# Mutations in a nanobody designed against a putative endolysin protein

Target, a putative endolysin protein: MKHFKLSEFCQSKTAKDHGIDMTPPARVKASLEALVVNVLDPLREAVGKPIAVSSGYRPEKLNELIGGAATSQHSLGQAADINIGGMAPKQVCELIIKLGLPFDQLIMEFGRWTHVSYGPRNRRQVLTAKSVNGRTVYTPGL

Starting nanobody, numbered sequentially: EVQLVESGGGVVQPGGSLRLSCVASRIIVSKRVMAWYRQTPGNQRDWLATINTEGEIYYADSVKGRFTVSRDNAKNTVYLQMNSLRPEDTALYYCRDQNKLYWGQGTLVTVSS

Predicted complex (target, then binder):
């Protein structure tokens, strides 16, 4: 991992406030390293400025507490929610696509951050998440 | 079976230049997102540059202004022109079909006085 520390993906104020252990198991650590090496390090090199990680690994208890999907790739260490200063989330998504970086899912979430995942499925799904009547709705494309 | 064959590596003095080639079989490089990487022993492969299907080219900060990617569609070949080479550019260089897990065998570049 060239530009990131594992700890950046394993922090949560909510987990701290509820005594939830954020220590990643070995398979989660390996998944986070793969996400960084294949996606985030190249993106960082291309933009030349820091990538903020707002969410990475979510242990099952944390994911349930915050209302995350039971099948969330965050719980597998396969996903991160990111922002880059000076870039809209759509621009971040577009750059990831133009760089041809591998991903399973790439989601512009609520116009506020980019969700990117890397794992064995490698679907290259590009989605937009919106809130409709209090529920998350995913549509293809950006 | 798809193969990517890198060539053009060698030994060169600091400040020198080399041109690497990546010849592809069974894919059309202009219809793929192609990239160059390099690797030193014990380290991860580092991304250097990408040329996408639209012909847009992106570079890592570490090589901007020194390295240039180009593509020859008639020869189904992607090139990496490396100028102003430094000892820290010593590495095994790979090309990759960026959307797939295809790697070549690599070509060694050694920059030393």
């Amino acid at each position: 991992m060239k530009h990131f520390k594992l700890s950046e993906f394993c922090q949560s104020k909510t987990a701290k406030d509820h005594g939830i252990d954020m220590t990643p198991p070995a398979r989660v650590k390996a998944s986070l390293e793969a996400l960084v090496v294949n996606v985030l390090d190249p993106l960082r090199e291309a933009v030349g400025k820091p990538i903020a990680v707002s969410s990475g690994y979510r242990p099952e208890k944390l994911n349930e507490l915050i209302g995350g999907a039971a099948t969330s790739q965050h719980s597998l260490g396969q996903a991160a929610d990111i922002n880059i200063g000076g870039m809209a989330p759509k621009q971040v998504c577009e750059l990831i696509i133009k760089l041809g970086l591998p991903f399973d899912q790439l989601i512009m979430e609520f116009g506020r951050w980019t969700h990117v995942s890397y794992g064995p499925r490698n679907r290259r799904q590009v989605l937009t998440a919106k809130s409709v009547n209090g529920r998350t709705v995913y549509t293809p494309g950006l | 079976e798809v193969q990517l064959v890198e060539s053009g590596g060698g030994v060169v003095q600091p400040g020198g230049s080399l041109r690497l080639s990546c010849v592809a079989s069974r894919i059309i490089v202009s219809k793929r997102v192609m990239a160059w990487y390099r690797q030193t022993p014990g380290n991860q492969r580092d991304w250097l540059a990408t040329i996408n299907t639209e012909g847009e080219i992106y570079y890592a900060d570490s090589v901007k202004g020194r390295f240039t990617v180009s593509r020859d569609n008639a020869k189904n070949t992607v090139y990496l022109q490396m100028n102003s080479l430094r000892p820290e550019d010593t590495a095994l260089y790979y090309c990759r079909d960026q959307n797939k897990l295809y790697w070549g065998q690599g070509t060694l570049v050694t920059v030393s006085s």

All structures and outcomes reflect how a computational model saw the interface, and none was measured in the laboratory.

## Serine in place of Asn52

The first variant put serine in place of Asn52, a CDR2 residue of the nanobody that only grazed the target's Lys98. The interface was predicted to become much weaker, and the starting design remained the reference, the best design so far. The variant could not be placed reliably on the target. So faint a contact did not explain the loss, though asparagine may have helped to shape the loop.

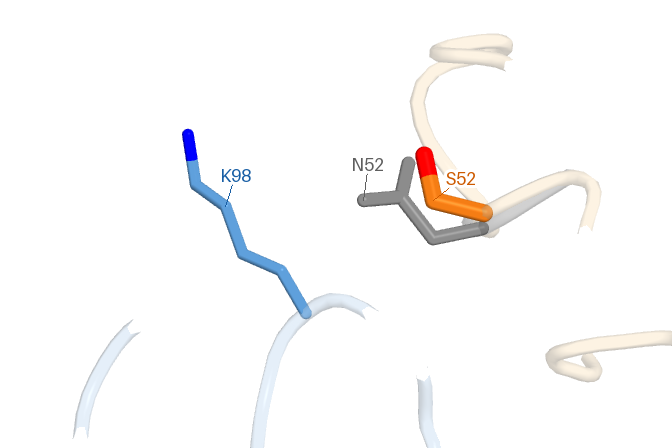
Serine in place of Asn52 near the target's Lys98, with the old side chain in gray, the new one in orange and target residues in blue. Dashes in these pictures mark polar contacts in a single prediction; the text follows the consensus of the predictions, so the two can differ.

## Lysine in place of Glu56

Glu56, also in CDR2, formed a salt bridge with the target's Lys98. Lysine in its place appeared highly detrimental to predicted binding and was not kept. No dependable pose emerged, probably because reversing the charge both removed the bridge and set two positive groups against each other.

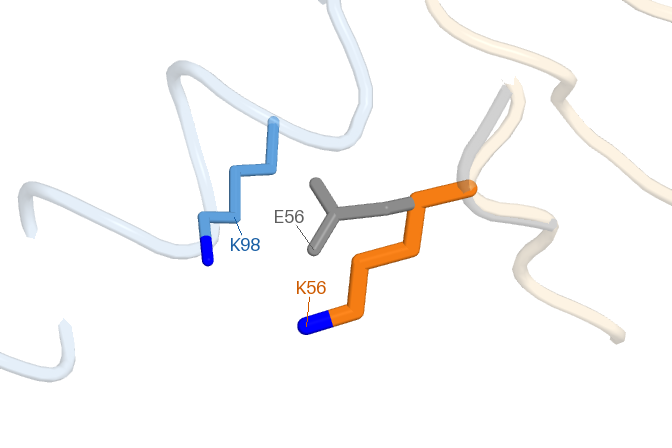
Lysine in place of Glu56, superposed on the reference pose, with the target's Lys98.

## Lysine in place of Arg96

The next variant had lysine in place of Arg96, a CDR3 residue that brushed the target's Asn38. According to the prediction, it bound better than the reference, which it therefore replaced. Lysine made no persistent contact with the target, leaving the gain unexplained. Possibly the slimmer side chain was easier to accommodate while supplying the same charge.

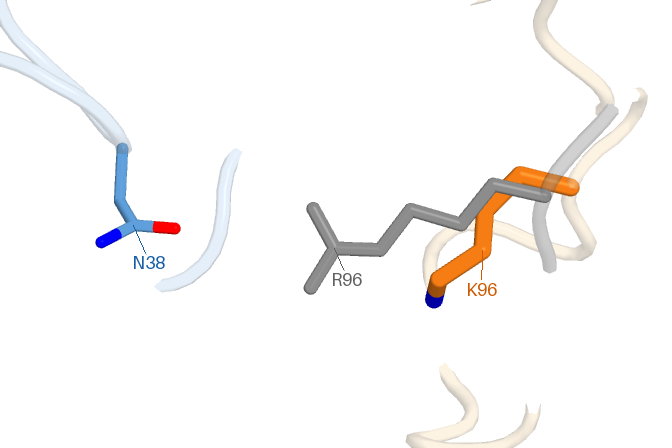
Lysine in place of Arg96, with the target's Asn38.

## Isoleucine in place of Gln98

The nanobody's Gln98, in CDR3, hydrogen-bonded to the backbone of the target's Leu99 and rested against its Gly100. Isoleucine here greatly worsened modelled binding and was discarded. The variant had no well-defined position on the target. An isoleucine side chain cannot form hydrogen bonds, which suggested that the link to the target's backbone mattered.

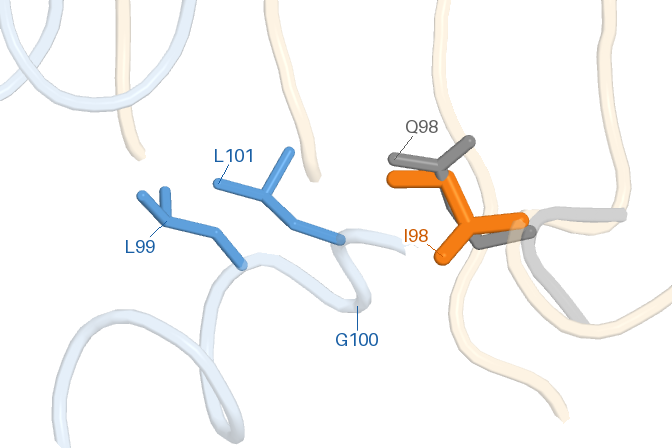
Isoleucine in place of Gln98, superposed on the reference pose, with the target's Leu99, Gly100 and Leu101.

## Threonine in place of Val33

In the reference, Val33 of CDR1 lightly touched the target's Lys98, Leu99 and Gly100. The effect of threonine in its place on predicted binding was about neutral, and valine stayed. Threonine made the same light contacts. The two residues are nearly alike in shape, so size probably counted for more here than polarity.

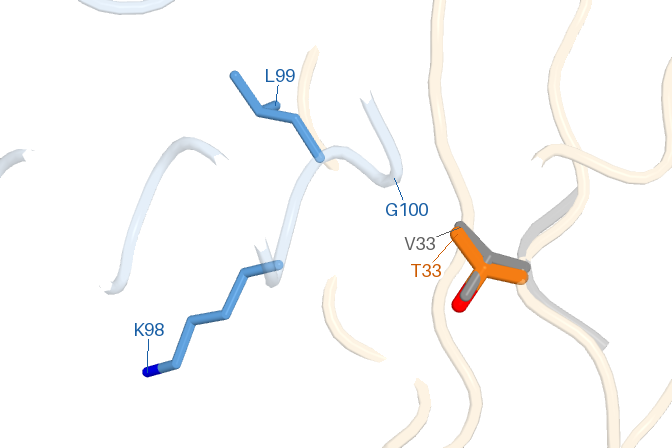
Threonine in place of Val33, with the target's Lys98, Leu99 and Gly100.

## Arginine in place of Lys31

Lys31, in CDR1, had no lasting contact with the target. With arginine in its place, the computed interface became neither appreciably stronger nor weaker, and the reference was unchanged. Arginine found no stable partner either, so exchanging one positive side chain for another presumably altered little.

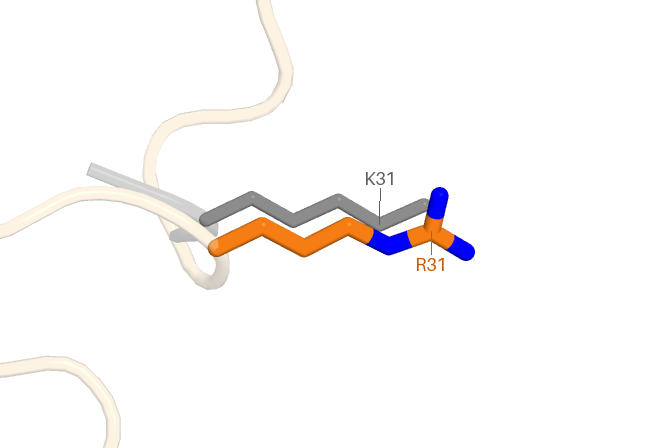
Arginine in place of Lys31, with no target residue close enough to be drawn.

## Isoleucine in place of Asn99

The nanobody's Asn99, in CDR3, made only glancing contact with the target's Gly100 and Arg124 in the reference. Isoleucine in its place appeared highly beneficial to predicted binding, and this variant, which also carried Lys96, became the reference. Isoleucine lay snugly against both target loop residues. Glycine leaves its backbone exposed and arginine has a partly nonpolar stalk, a surface that probably suited a hydrocarbon side chain better than a polar amide.

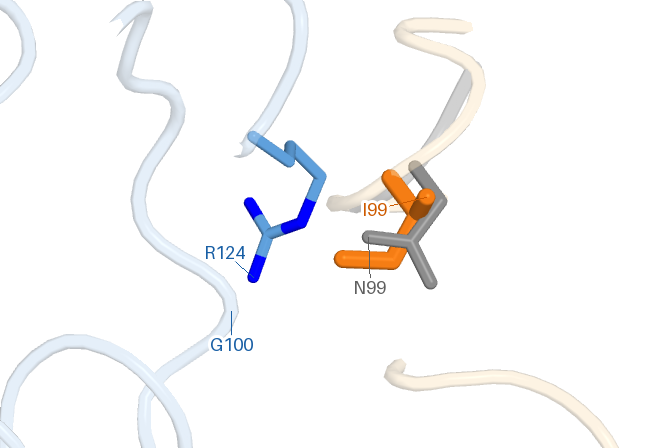
Isoleucine in place of Asn99, with the target's Gly100 and Arg124.

## Arginine in place of Val33

Arginine was then introduced in place of Val33, at the CDR1 site that skimmed the target's Lys98, Leu99 and Gly100. This variant was predicted to bind far worse than the reference and was set aside. Its placement was uncertain. A long side chain may have lacked room where valine and threonine fitted, and its positive charge may have been repelled by the target's Lys98.

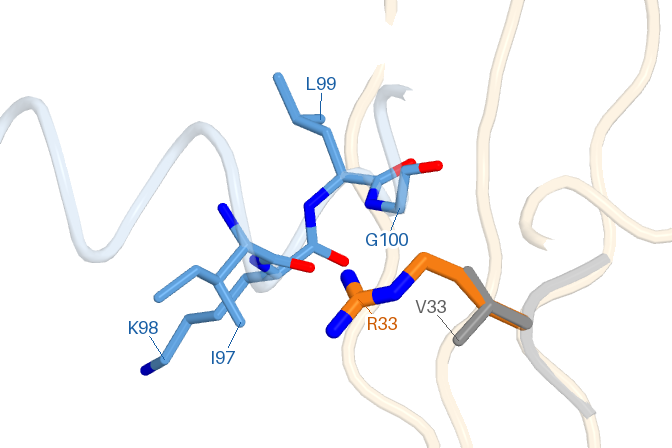
Arginine in place of Val33, superposed on the reference pose, with the target's Ile97, Lys98, Leu99 and Gly100.

## Phenylalanine in place of Ile99

The newly adopted Ile99 of CDR3 sat against the target's Gly100 and Arg124. Phenylalanine in its place sharply worsened computed binding, so isoleucine was retained. The ring contacted the same target residues, but the nanobody's framework residue Gln44 lost its hydrogen bond to the target's Asp41. The extra bulk may have disturbed the seating of the nanobody, implying that this site needed a good fit as well as hydrophobicity.

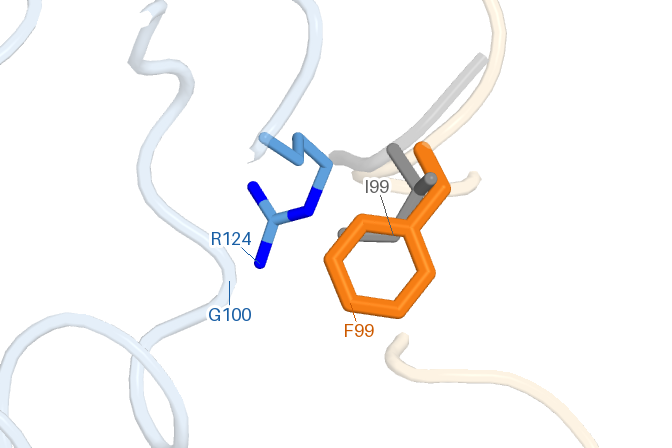
Phenylalanine in place of Ile99, with the target's Gly100 and Arg124.

## Glycine in place of Val33

Glycine in place of Val33 removed the CDR1 side chain that bordered the target's Lys98, Leu99 and Gly100. The predicted effect on binding was strongly detrimental, and the mutation was dropped. No reliable complex was obtained. Glycine may have left a gap or loosened the backbone. Together, the three substitutions suggested that this position needed a small, branched side chain despite its light contacts.

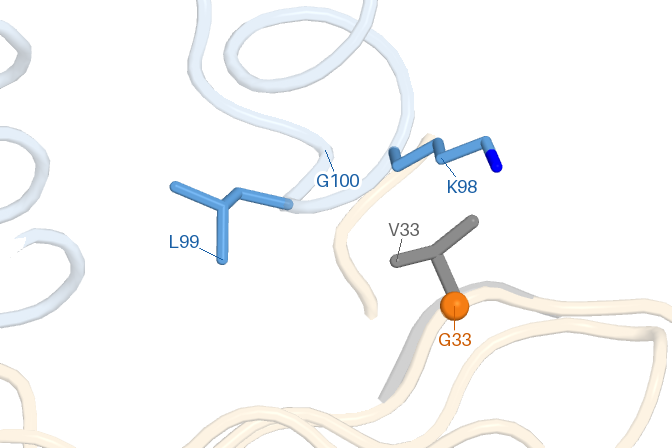
Glycine in place of Val33, superposed on the reference pose, with the target's Lys98, Leu99 and Gly100.

## Isoleucine in place of Tyr58

Tyr58, in CDR2, lay across a helical patch formed by the target's Leu95, Lys98 and Leu99. With isoleucine in its place, the interface was expected to become much weaker, and the reference stood. The model did not settle on a convincing pose. Although hydrophobic, isoleucine probably lacked the reach and flat face needed to cover both leucines and the lysine's stalk.

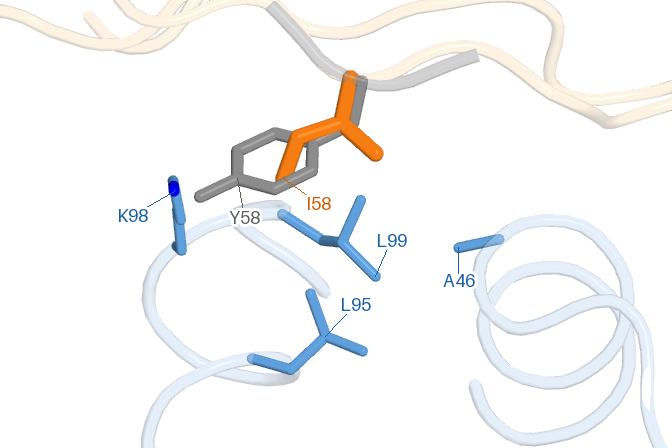
Isoleucine in place of Tyr58, with the target's Ala46, Leu95, Lys98 and Leu99.

## Arginine in place of Tyr58

Another variant put arginine in place of Tyr58, facing the same patch of the target's Leu95, Lys98 and Leu99. The mutation appeared very harmful to modelled binding and was not adopted. Again the pose was poorly determined. Arginine had the length, but a positive charge was probably unsuited to two leucines flanked by a lysine.

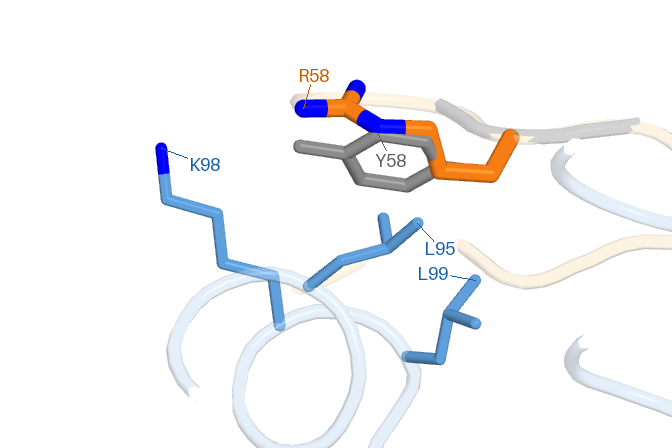
Arginine in place of Tyr58, superposed on the reference pose, with the target's Leu95, Lys98 and Leu99.

## Leucine in place of Gln98

Leucine was tried in place of the nanobody's Gln98, the CDR3 residue that bonded to the backbone of the target's Leu99 and contacted its Gly100. According to the prediction, the variant bound much worse than the reference, and glutamine stayed. It could not be positioned with any certainty. Leucine approaches glutamine in size but has no amide, which again pointed to the hydrogen bond.

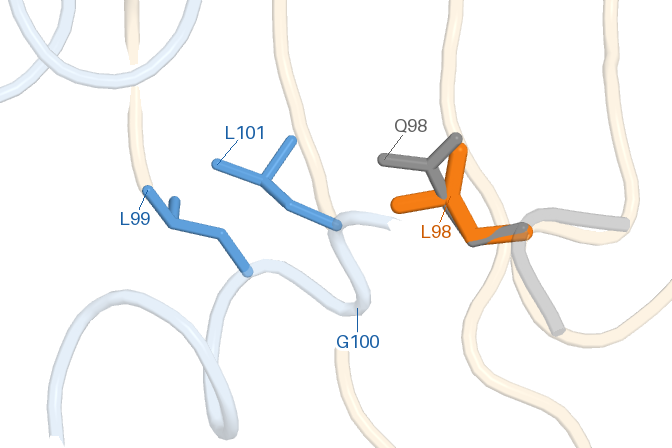
Leucine in place of Gln98, superposed on the reference pose, with the target's Leu99, Gly100 and Leu101.

## Phenylalanine in place of Tyr58

Phenylalanine in place of Tyr58 removed just the hydroxyl from the CDR2 ring that covered the target's Leu95, Lys98 and Leu99. This left predicted binding essentially as it was, and the reference kept tyrosine. Phenylalanine preserved the packing against the patch. Set beside isoleucine and arginine, it suggested that the aromatic ring was the important feature and the hydroxyl dispensable.

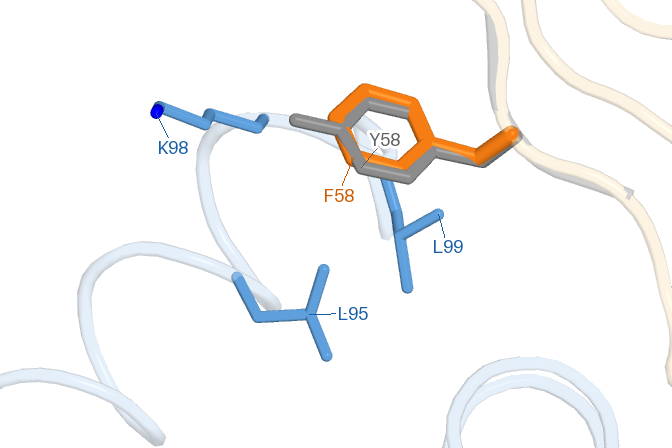
Phenylalanine in place of Tyr58, with the target's Leu95, Lys98 and Leu99.

## Threonine in place of Gln98

Threonine in place of Gln98 put a shorter polar residue at the CDR3 site that engaged the target's Leu99 backbone and Gly100. The computed effect on binding was severely detrimental, and the mutation was not carried forward.

Threonine still contacted the target's Gly100 but made no hydrogen bond to its Leu99. In the framework, Gln44 lost its hydrogen bonds to the target's Met1 backbone and Asp41, and Asp61 lost its packing against the target's Gly48. Polarity alone seemed insufficient: glutamine's reach probably allowed a bond that steadied the wider interface.

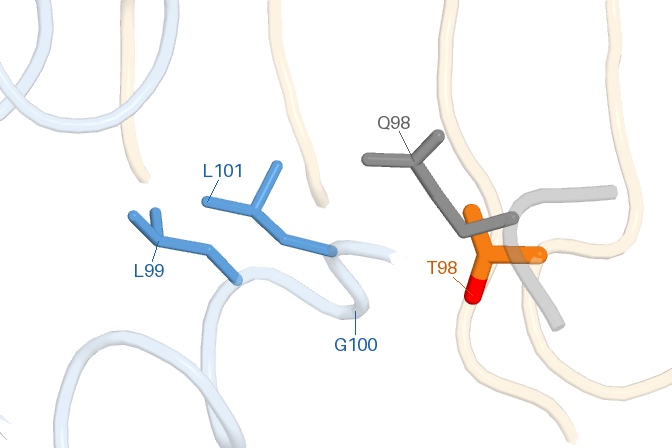
Threonine in place of Gln98, with the target's Leu99, Gly100 and Leu101.

## Glycine in place of Thr50

Thr50, in CDR2, pressed against the target's Leu99 and hydrogen-bonded to its backbone. With glycine in its place, the modelled interface became far weaker, and threonine was kept.

Glycine held no consistent contact with the target, and the nanobody shifted. Its Ala60 came away from the target's Glu45, while its Asp61 lost both a backbone-to-backbone hydrogen bond with that glutamate and its contact with the target's Gly48. Threonine probably helped to seat the nanobody, although this mutation could not separate its packing from its hydrogen bond.

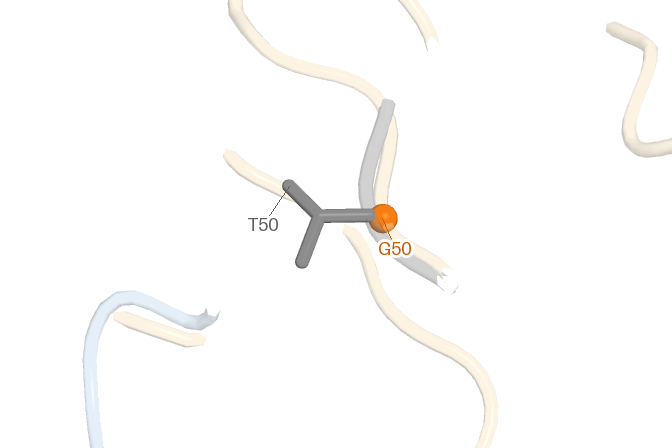
Glycine in place of Thr50, with the earlier nanobody superposed on the variant's pose and no target residue close enough to be drawn.

## Valine in place of Tyr59

Tyr59, in CDR2, made marginal contact with the target's Glu45 and Ala46. Valine in its place appeared beneficial to predicted binding, and the variant became the reference, retaining Lys96 and Ile99.

Valine only grazed the target's Glu45, and the nanobody's Thr50 lost its hydrogen bond to the target's Leu99 backbone, so the contacts did not account for the gain. Valine favors extended backbone conformations and may have helped to position its neighbors. The result also suggested that the packing of Thr50 mattered more than its hydrogen bond.

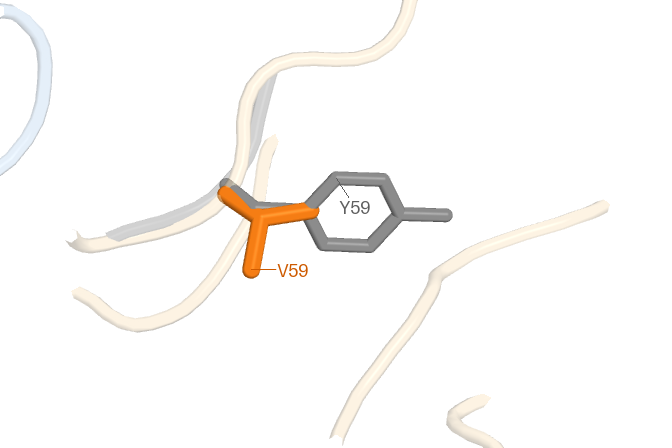
Valine in place of Tyr59, with no target residue close enough to be drawn.

## Leucine in place of Gln98

Leucine in place of Gln98 was tested again, now alongside Val59. In this reference, the CDR3 glutamine still bonded to the target's Leu99 backbone and lay against its Gly100. The variant was predicted to bind far worse than the reference and was rejected. Once more no trustworthy pose was found, consistent with a continued need for the amide's hydrogen bond.

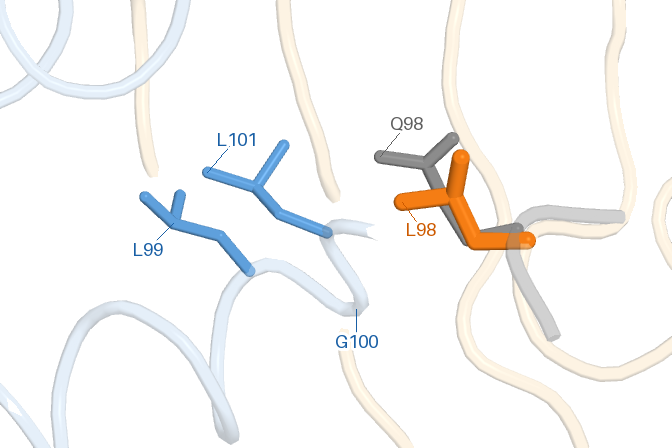
Leucine in place of Gln98, superposed on the pose of the Val59 reference, with the target's Leu99, Gly100 and Leu101.

## The resulting design

The best design overall carried valine in place of Tyr59, lysine in place of Arg96 and isoleucine in place of Asn99. Its interface was modelled with confidence, and it was predicted to bind far better than the starting nanobody.

Final sequence: EVQLVESGGGVVQPGGSLRLSCVASRIIVSKRVMAWYRQTPGNQRDWLATINTEGEIYVADSVKGRFTVSRDNAKNTVYLQMNSLRPEDTALYYCKDQIKLYWGQGTLVTVSS

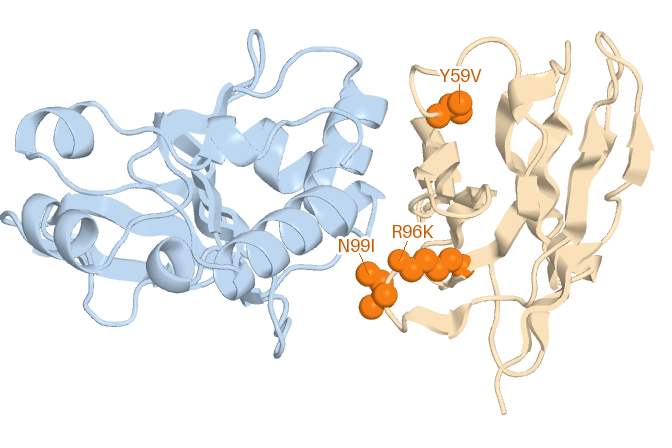
The final complex, with the target in pale blue, the nanobody in pale orange and the side chains that differ from the start as orange spheres.

## What the predictions favored against this target

Framework residues supplied one part of the final interface. The nanobody's Gln44 engaged the target's Met1, Val37 and Asp41, and its Asp46 formed a salt bridge with the target's Lys2. Its Trp47 covered the target's Pro42, Glu45, Ala46 and Leu99, while its Ala60, Asp61 and Ser62 gathered around the target's Glu45. None was mutated, so their importance was inferred from contacts alone.

The mutations pointed chiefly to the target's stretch from Leu95 to Gly100. Against it, the predictions favored an aromatic ring at nanobody position 58, an acidic residue at 56 to meet the target's lysine, and glutamine at 98 to reach the target's backbone. They also favored isoleucine at 99, small branched side chains at 33 and 50, and the original asparagine at 52. Lys96 and Val59 were preferred for reasons the contacts did not reveal.

The predictions disfavored positive charge at nanobody positions 33, 56 and 58, all near the target's Lys98, and glycine at 33 or 50. They likewise argued against losing the ring at 58, placing a bulky ring at 99, or exchanging the glutamine at 98 for a nonpolar or shorter side chain.